User: The target is a DUF4440 domain-containing protein: MDEQLQVKETILQLERSLLEDDTRLSTDAVGNLLTEDFLEHGSSGQSFSKVDIVTNGLDSVDLNIRDFDVRILSEDTVLATFRTCDAASGREQLRSSIWRYQPGGWRMLFHQGTPAE

The starting nanobody, numbered sequentially along its chain, is: QVQLQESGGGLVQPGGSLRLSCAASGFTFSDSYMYWVRQAPEKGLEWVSTISPSSRTIYYKESVKGRFTVSRDNAKNTLYLQMNSLKPEDAAQYYCATDKEEPLGDHRLYRGQGTQVTVSS

Predicted structure:
Amino acid sequence: MDEQLQVKETILQLERSLLEDDTRLSTDAVGNLLTEDFLEHGSSGQSFSKVDIVTNGLDSVDLNIRDFDVRILSEDTVLATFRTCDAASGREQLRSSIWRYQPGGWRMLFHQGTPAE
Amino acid sequence: QVQLQESGGGLVQPGGSLRLSCAASGFTFSDSYMYWVRQAPEKGLEWVSTISPSSRTIYYKESVKGRFTVSRDNAKNTLYLQMNSLKPEDAAQYYCATDKEEPLGDHRLYRGQGTQVTVSS
């Protein structure tokens, strides 16, 4: 229980940082939070790699996280699930991420978005 | 290339009605979220309404709820905005828009040239 809560708080802070300008607009900061083989399956059916993200950079977003939960899959692997709501449009998506603990900290291995329609 | 062409703007008196249309091409309209946004002089871009691909999910800015109705015809690749009970504060250049997904929760917005709505007496 205490381990679950500590992991949940740690991963939630990392997910939030990826939505905040200080991290999101810095390609070095974002890159440090992704594994080298990071893969995203977007809600549109597009795939994005770490190279895509660090090459093109990210734009600002205004997303709120709700219903955040984690499942500890192993000592070094966590599944995060949550919902995001776009503050401007009300559009919602379901999201999942797999985080891996590596030398230097947690890094995101996989992310997927699904429209909450 | 995403192409969006708005029409149906004009001059109306307060309390009047207008119906805006947006012809879409260059993307799969029936799979896309569509938006109406507007911009008054010396103001930033303001979101007005969102409609999902199937029309099952529709959102409105609070100030237009009950007065504006967004709809779409996927067979004609056309987005509509019915505006009733228009107020002077609704006067703006109106744009239809769609988005393209970017990584980690981002969406890039594409919009047309807009159509002008003027409300005056």
């Amino acid at each position: 229980m205490d381990e679950q809560l500590q992991v949940k708080e740690t991963i939630l802070q990392l997910e939030r940082s990826l939505l905040e300008d200080d991290t999101r607009l810095s390609t070095d900061a974002v890159g440090n939070l992704l594994t080298e083989d990071f893969l995203e399956h977007g809600s549109s059916g597009q795939s994005f790699s770490k190279v895509d993200i660090v090459t093109n950079g990210l734009d600002s977003v205004d997303l709120n996280i709700r219903d955040f939960d984690v499942r500890i899959l192993s000592e070094d692997t966590v599944l995060a699930t949550f919902r995001t709501c776009d503050a401007a449009s009300g559009r919602e998506q379901l999201r999942s991420s797999i985080w891996r603990y590596q030398p230097g900290g947690w890094r995101m291995l996989f992310h997927q978005g699904t429209p909450a329609e | 290339q995403v192409q969006l062409q708005e029409s149906g703007g004009g001059l109306v008196q307060p309390g009047g009605s207008l119906r805006l249309s947006c012809a879409a091409s260059g993307f799969t309209f029936s799979d896309s979220y569509m938006y109406w946004v507007r911009q008054a002089p010396e103001k930033g871009l303001e979101w007005v309404s969102t409609i999902s691909p199937s029309s099952r999910t529709i959102y409105y800015k609070e100030s237009v709820k009950g007065r504006f109705t967004v709809s779409r015809d996927n067979a004609k690749n056309t987005l509509y905005l019915q505006m009733n009970s228009l107020k002077p504060e609704d006067a703006a250049q109106y744009y239809c828009a769609t988005d393209k997904e970017e990584p980690l929760g981002d969406h890039r917005l594409y919009r047309g040239q807009g159509t002008q709505v003027t409300v005056s007496s």

Model: All structures and outcomes discussed here are computed predictions, plausible but untested by experiment.

User: What does Glu101Asp do in the binder's CDR3?

Model: Glu101 hydrogen-bonds to target Ser43 and Ser44 and rests against Gly42 and Phe48, near the like-charged Glu40. Shortening it is predicted to be harmless, and the baseline stays. Aspartate keeps those bonds and escapes Glu40, but the pose shifts and binder Tyr33 and Tyr35 lose target Arg91, so the effects may cancel.

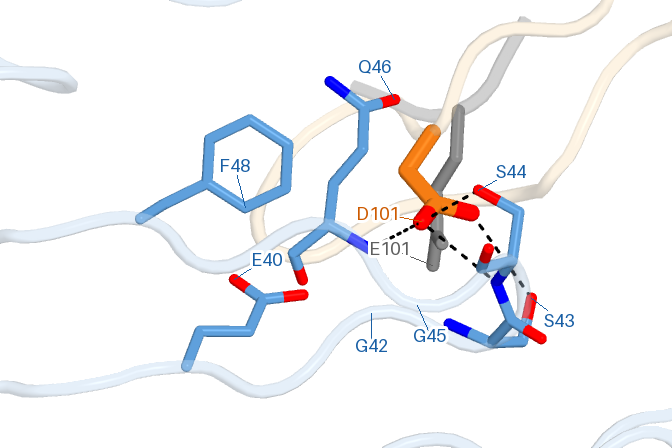
Glu101Asp, with the old side chain gray, the new one orange and target residues, including Glu40, Ser43, Ser44 and Phe48, blue. Here and below, any dashes link polar atoms that lie close in one sampled model; the discussion ignores those that don't recur across predictions.

User: And Tyr35Arg, in CDR1?

Model: Tyr35 touches target Ser89 and hydrogen-bonds to Arg91. The substitution is predicted to be tolerated, without displacing the baseline. Arginine finds no lasting partner, but the binder moves and its Glu102 forms a salt bridge with target Arg24, which may compensate.

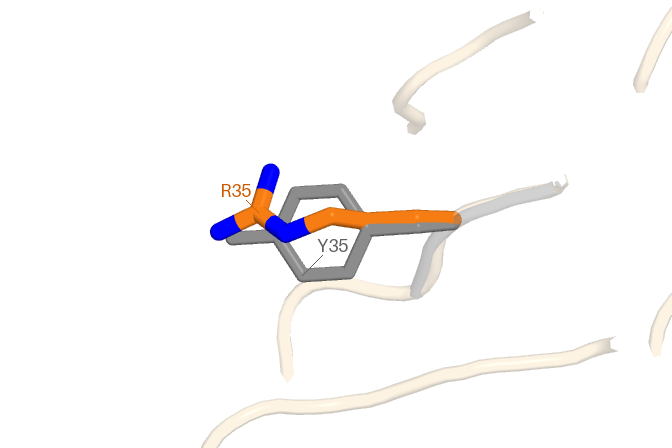
Tyr35Arg, with the old binder overlaid on the new pose and no target residue near enough to draw.

User: What about Asp99Trp, in CDR3?

Model: Asp99 forms a salt bridge with target Arg91. Little change is predicted, so the baseline stands. Tryptophan makes no stable contact, and binder Glu102 again reaches target Arg24, Leu58 and Asp59 in a shifted pose, perhaps offsetting the lost bridge.

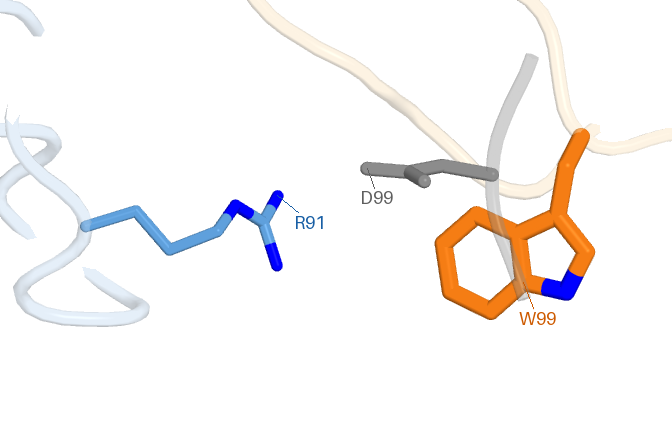
Asp99Trp beside target Arg91.

User: How does Gly105Arg fare in the same loop?

Model: Gly105 only grazes target Arg24, Glu40, Val61, Leu63 and Arg95. Arginine is expected to hurt, and glycine stays. No reliable pose emerges; a bulky, positive side chain probably fits poorly so near the target's own arginines.

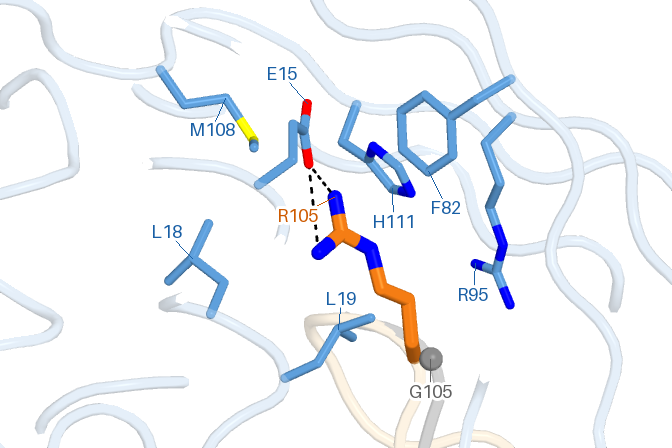
Gly105Arg among target residues including Leu18, Leu19, Arg95 and His111.

User: What happens with Tyr33Phe, in CDR1?

Model: Tyr33 lies against target Arg91. Removing its hydroxyl is predicted to be neutral, leaving the baseline unchanged. The ring loses its contact as the pose shifts, while new hydrogen bonds from CDR3 to target Asp59 and Arg95 may make up the difference.

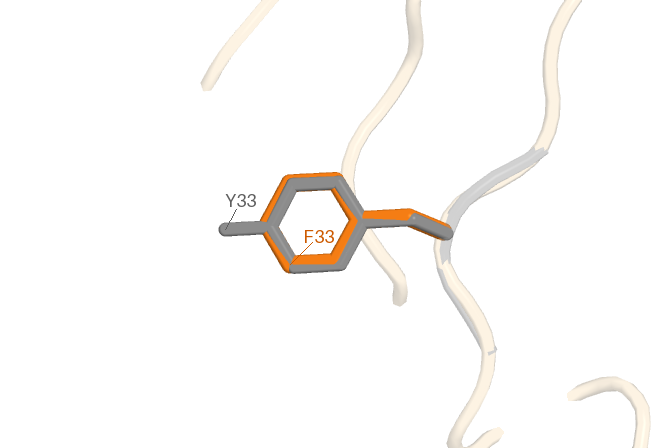
Tyr33Phe, with the old binder overlaid on the new pose and no target residue within drawing range.

User: And Thr50Arg, in CDR2?

Model: Thr50 just brushes target Ser89. Neither a gain nor a loss is predicted, so threonine remains. Arginine holds nothing steadily, and the binder resettles, apparently trading contacts at target Ser89 and Arg91 for others at Arg24, Leu58 and Asp59.

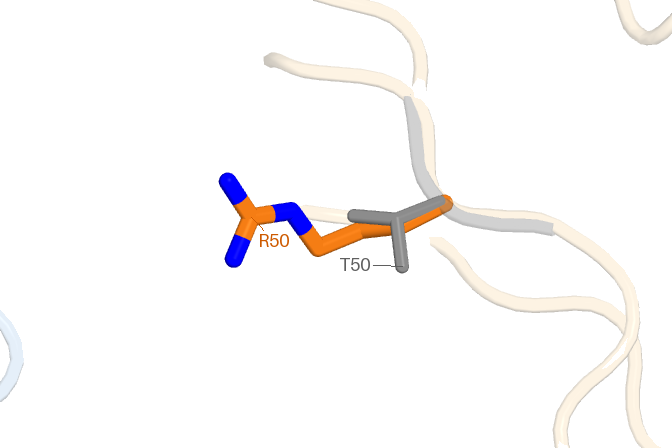
Thr50Arg, with the old binder superposed on the new pose and no target residue close enough to show.

User: What does Arg108Ser do in CDR3?

Model: Binder Arg108 has no persistent target contact. Serine is predicted to be harmless but is not carried forward. It makes no contact either, and the packing lost elsewhere, at target Ser43 and Val61, seems to matter little.

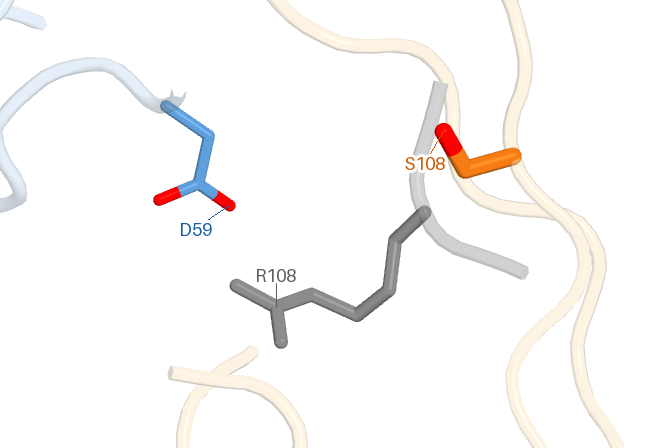
Arg108Ser near target Asp59.

User: How about Leu104Lys, also in CDR3?

Model: Leu104 nestles against target Ile53, Leu58 and His111, while its backbone hydrogen-bonds to Arg24 and Glu40. Lysine is predicted to impair binding and is dropped. The binder has no dependable placement, plausibly because a charge is costly to bury in this largely nonpolar pocket.

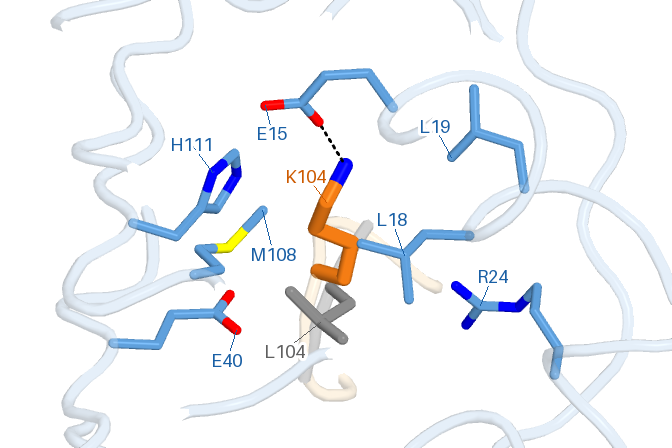
Leu104Lys with target residues including Arg24, Glu40, Met108 and His111.

User: And Leu104Gln?

Model: This replaces the same leucine against target Ile53, Leu58 and His111. Glutamine is predicted to be tolerated, though the baseline keeps leucine. The backbone bonds and the Leu58 contact survive, and an added hydrogen bond to target Glu40 may repay the reduced packing.

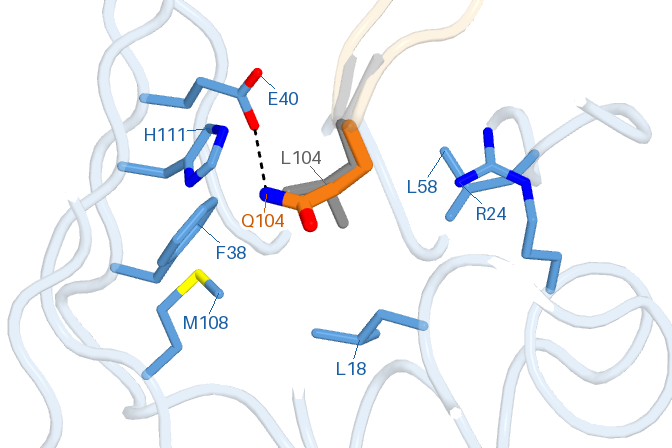
Leu104Gln with target residues including Arg24, Glu40 and Leu58.

User: What about Leu104Arg?

Model: Again the leucine touching target Ile53, Leu58 and His111 goes. The result is a predicted loss, and the baseline holds. No convincing pose is found. Taken with lysine and glutamine, this suggests the pocket accepts some polarity but resists long, positive side chains.

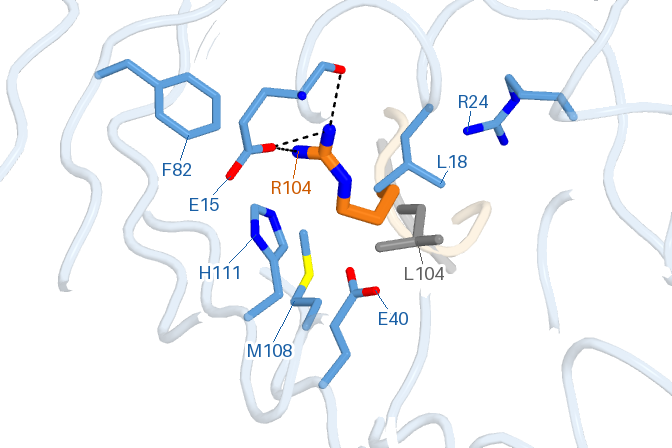
Leu104Arg with target residues including Arg24, Glu40, Phe82 and His111.

User: What comes of Asp106Phe, further along CDR3?

Model: Asp106 touches target Val61 and sits near the like-charged Asp59. Predicted binding hardly changes, so aspartate stays. Phenylalanine lies along target Asp59, Ser60 and Val61, a loop surface that may offer a ring little reward.

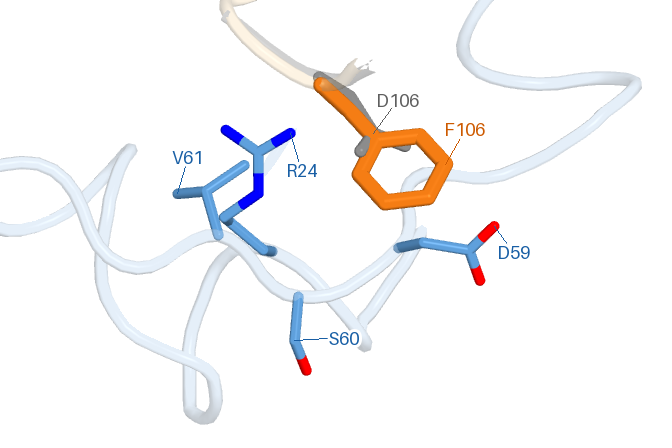
Asp106Phe beside target Arg24, Asp59, Ser60 and Val61.

User: And Tyr59His, in CDR2?

Model: Tyr59 skims the target from Ser89 to Glu92. Histidine is predicted to improve binding, and this variant becomes the baseline. It settles against target Gly90, while binder Tyr33, Ser54 and Glu101 gain hydrogen bonds to target Ala116, Glu117 and Gln93, respectively. Glu101 also leaves target Gly42 and Ser44. The smaller ring may let the neighboring loops seat better.

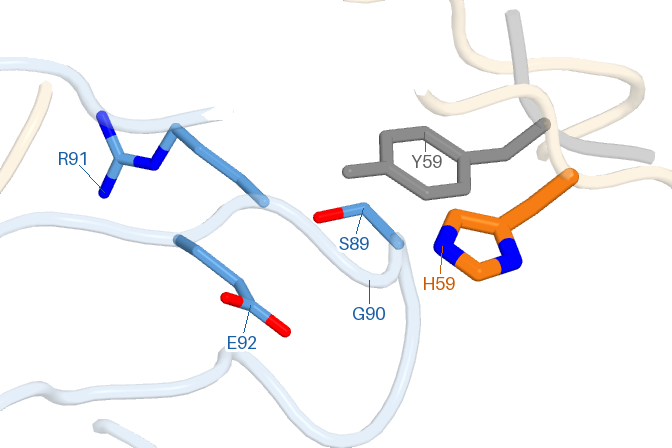
Tyr59His beside target Ser89, Gly90, Arg91 and Glu92.

User: What does Glu101Asp do on this baseline?

Model: Glu101 now hydrogen-bonds to target Ser43 and Gln93 and forms a salt bridge with Arg95, still close to Glu40. Here the substitution is a predicted gain and joins the baseline. Aspartate keeps the bridge and avoids Glu40, while binder Glu102 takes up target Gly42, Ser43 and Ser44. Easing the repulsion probably pays this time because the Arg91 contacts are not sacrificed.

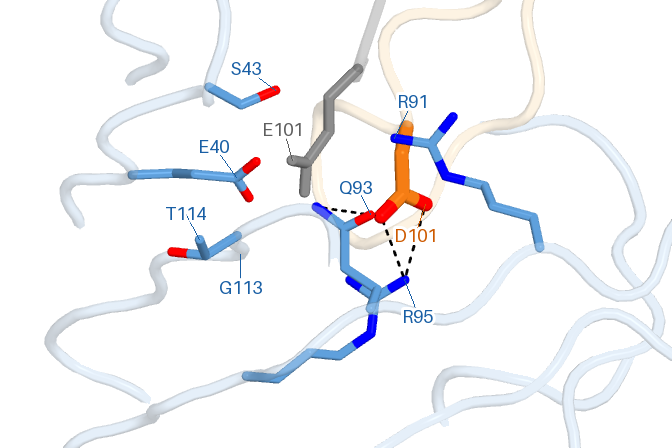
Glu101Asp with target residues including Glu40, Ser43, Gln93 and Arg95.

User: How does Glu102Ser fare next door?

Model: Glu102 meets target Gly42 and Phe48 and hydrogen-bonds to Ser43 and Ser44. Serine is predicted to be severely damaging and is not kept. It scarcely reaches target Glu40 and Phe48, and the binder also loses bonds to target Arg91 and Arg95. In this setting, nothing seems to replace glutamate's grip.

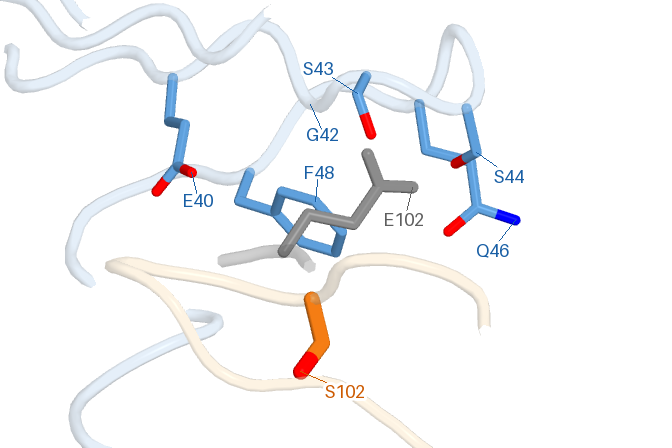
Glu102Ser with target residues including Gly42, Ser43, Ser44 and Phe48.

User: What about Glu102Ser + Arg108Glu?

Model: Glu102 holds target Gly42, Ser43, Ser44 and Phe48, whereas Arg108 has no regular partner. Together the substitutions give a large predicted gain, and both enter the baseline. Ser102 still makes only glancing contact, and Glu108 lies near the like-charged target Asp59. Elsewhere, binder His59 gains a hydrogen bond to the backbone of target Ser89, framework Trp47 meets target Ala88, and binder Tyr35 swaps its bond to target Arg91 for packing.

Comparison with Glu102Ser alone shows that Arg108Glu makes the difference when serine is present, though its effect by itself is unknown. Its own contacts do not explain the gain; CDR3 may be rearranging.

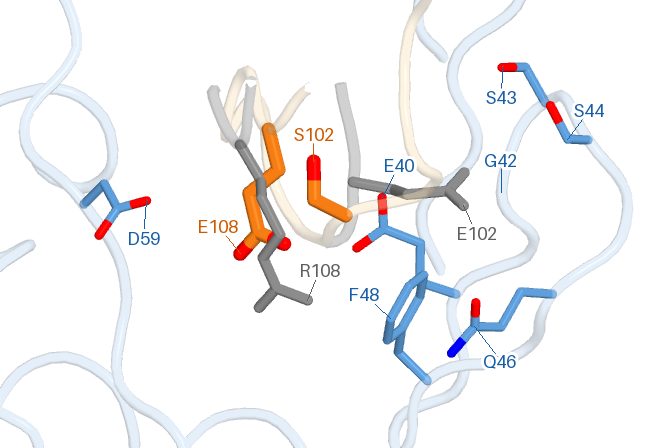
Glu102Ser + Arg108Glu with target residues including Glu40, Ser44, Phe48 and Asp59.

User: And Asp106Thr?

Model: Asp106 now forms a salt bridge with target Arg24, touches Leu58, and hydrogen-bonds with Asp59 and Arg91. Threonine is predicted to be harmful, so the baseline stands. Only a hydrogen bond to Arg24 remains, and binder His59 loses target Ser89. The charge seems to matter more than in the earlier pose, which lacked this bridge and accepted phenylalanine.

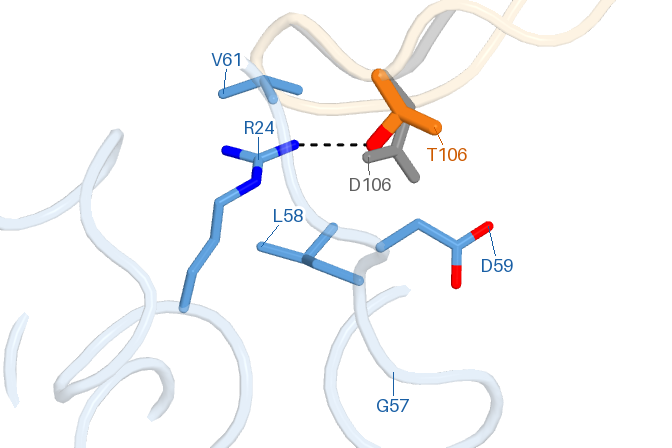
Asp106Thr with target residues including Arg24, Leu58 and Asp59.

User: What happens with Tyr33Glu?

Model: In this baseline, Tyr33 presses against target Arg91 and Pro115 and hydrogen-bonds to the backbones of Glu92 and Ala116. Glutamate is expected to hurt badly, and tyrosine stays. The variant has no trustworthy pose, probably because glutamate supplies neither the ring's flat surface nor its hydroxyl.

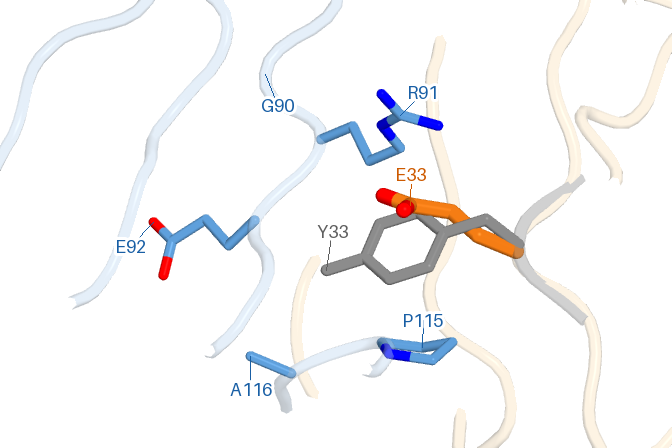
Tyr33Glu, overlaid on the baseline pose, with target residues including Arg91, Glu92, Pro115 and Ala116.

User: How about His107Gln, in CDR3?

Model: His107 hydrogen-bonds to target Asp86 and leans on Arg91. Glutamine is predicted to impair binding and is set aside. It still bonds to Asp86 but leaves Arg91, and binder His59 loses target Ser89. The ring's packing therefore appears to contribute beyond the hydrogen bond.

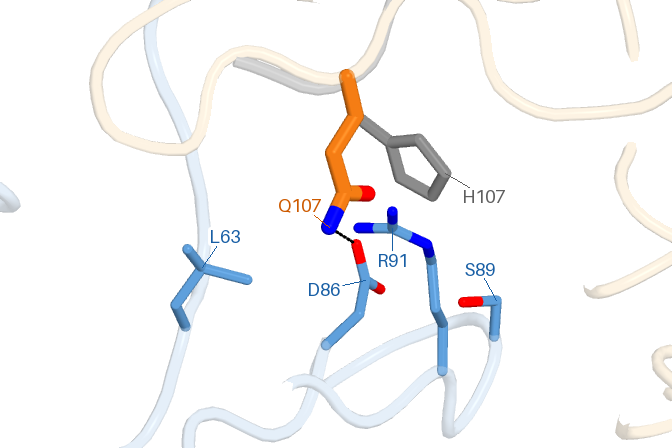
His107Gln beside target Leu63, Asp86, Ser89 and Arg91.

User: And Tyr33Asp + Ser102Val?

Model: Tyr33 engages target Arg91, Glu92, Pro115 and Ala116, while Ser102 lightly touches target Glu40 and Phe48. The pair brings a large predicted loss, leaving the baseline unchanged. No pose can be assigned with confidence. Losing the ring is a plausible cause, given Tyr33Glu, but the two substitutions cannot be separated.

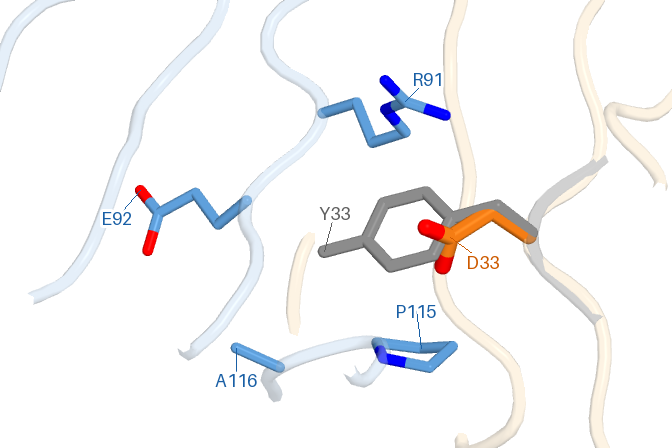
Tyr33Asp, overlaid on the baseline pose, with target Arg91, Glu92, Pro115 and Ala116.

User: Which variant ranks highest, and what does this target want from a binder?

Model: Tyr59His + Glu101Asp + Glu102Ser + Arg108Glu is predicted to bind far better than the start, with a confidently modelled interface: QVQLQESGGGLVQPGGSLRLSCAASGFTFSDSYMYWVRQAPEKGLEWVSTISPSSRTIHYKESVKGRFTVSRDNAKNTLYLQMNSLKPEDAAQYYCATDKDSPLGDHELYRGQGTQVTVSS

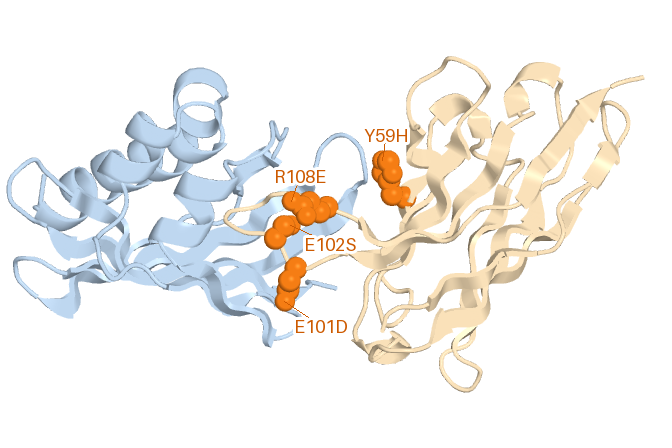
The final complex, with the target pale blue, the binder pale orange and side chains that differ from the start as orange spheres.

In CDR3, the predictions favor a short acid at 101, which in the final complex hydrogen-bonds along target Ser43 to Gln46. They favor an uncharged residue at 104, such as leucine against target Ile53, Leu58, Met108 and His111, followed by glycine at 105 and aspartate at 106 to pair with target Arg24. Serine at 102 is favored only alongside glutamate at 108.

Around target Arg91, they favor rings that both pack and hydrogen-bond: binder Tyr33 and His107, with the compact His59 beside target Ser89 and Gly90.

They disfavor long, positive side chains at binder positions 104 and 105, an acid at 33, threonine at 106 and glutamine at 107. Several preferences depend on the surrounding sequence, so a substitution predicted to be neutral or harmful on one baseline deserves another look on the next.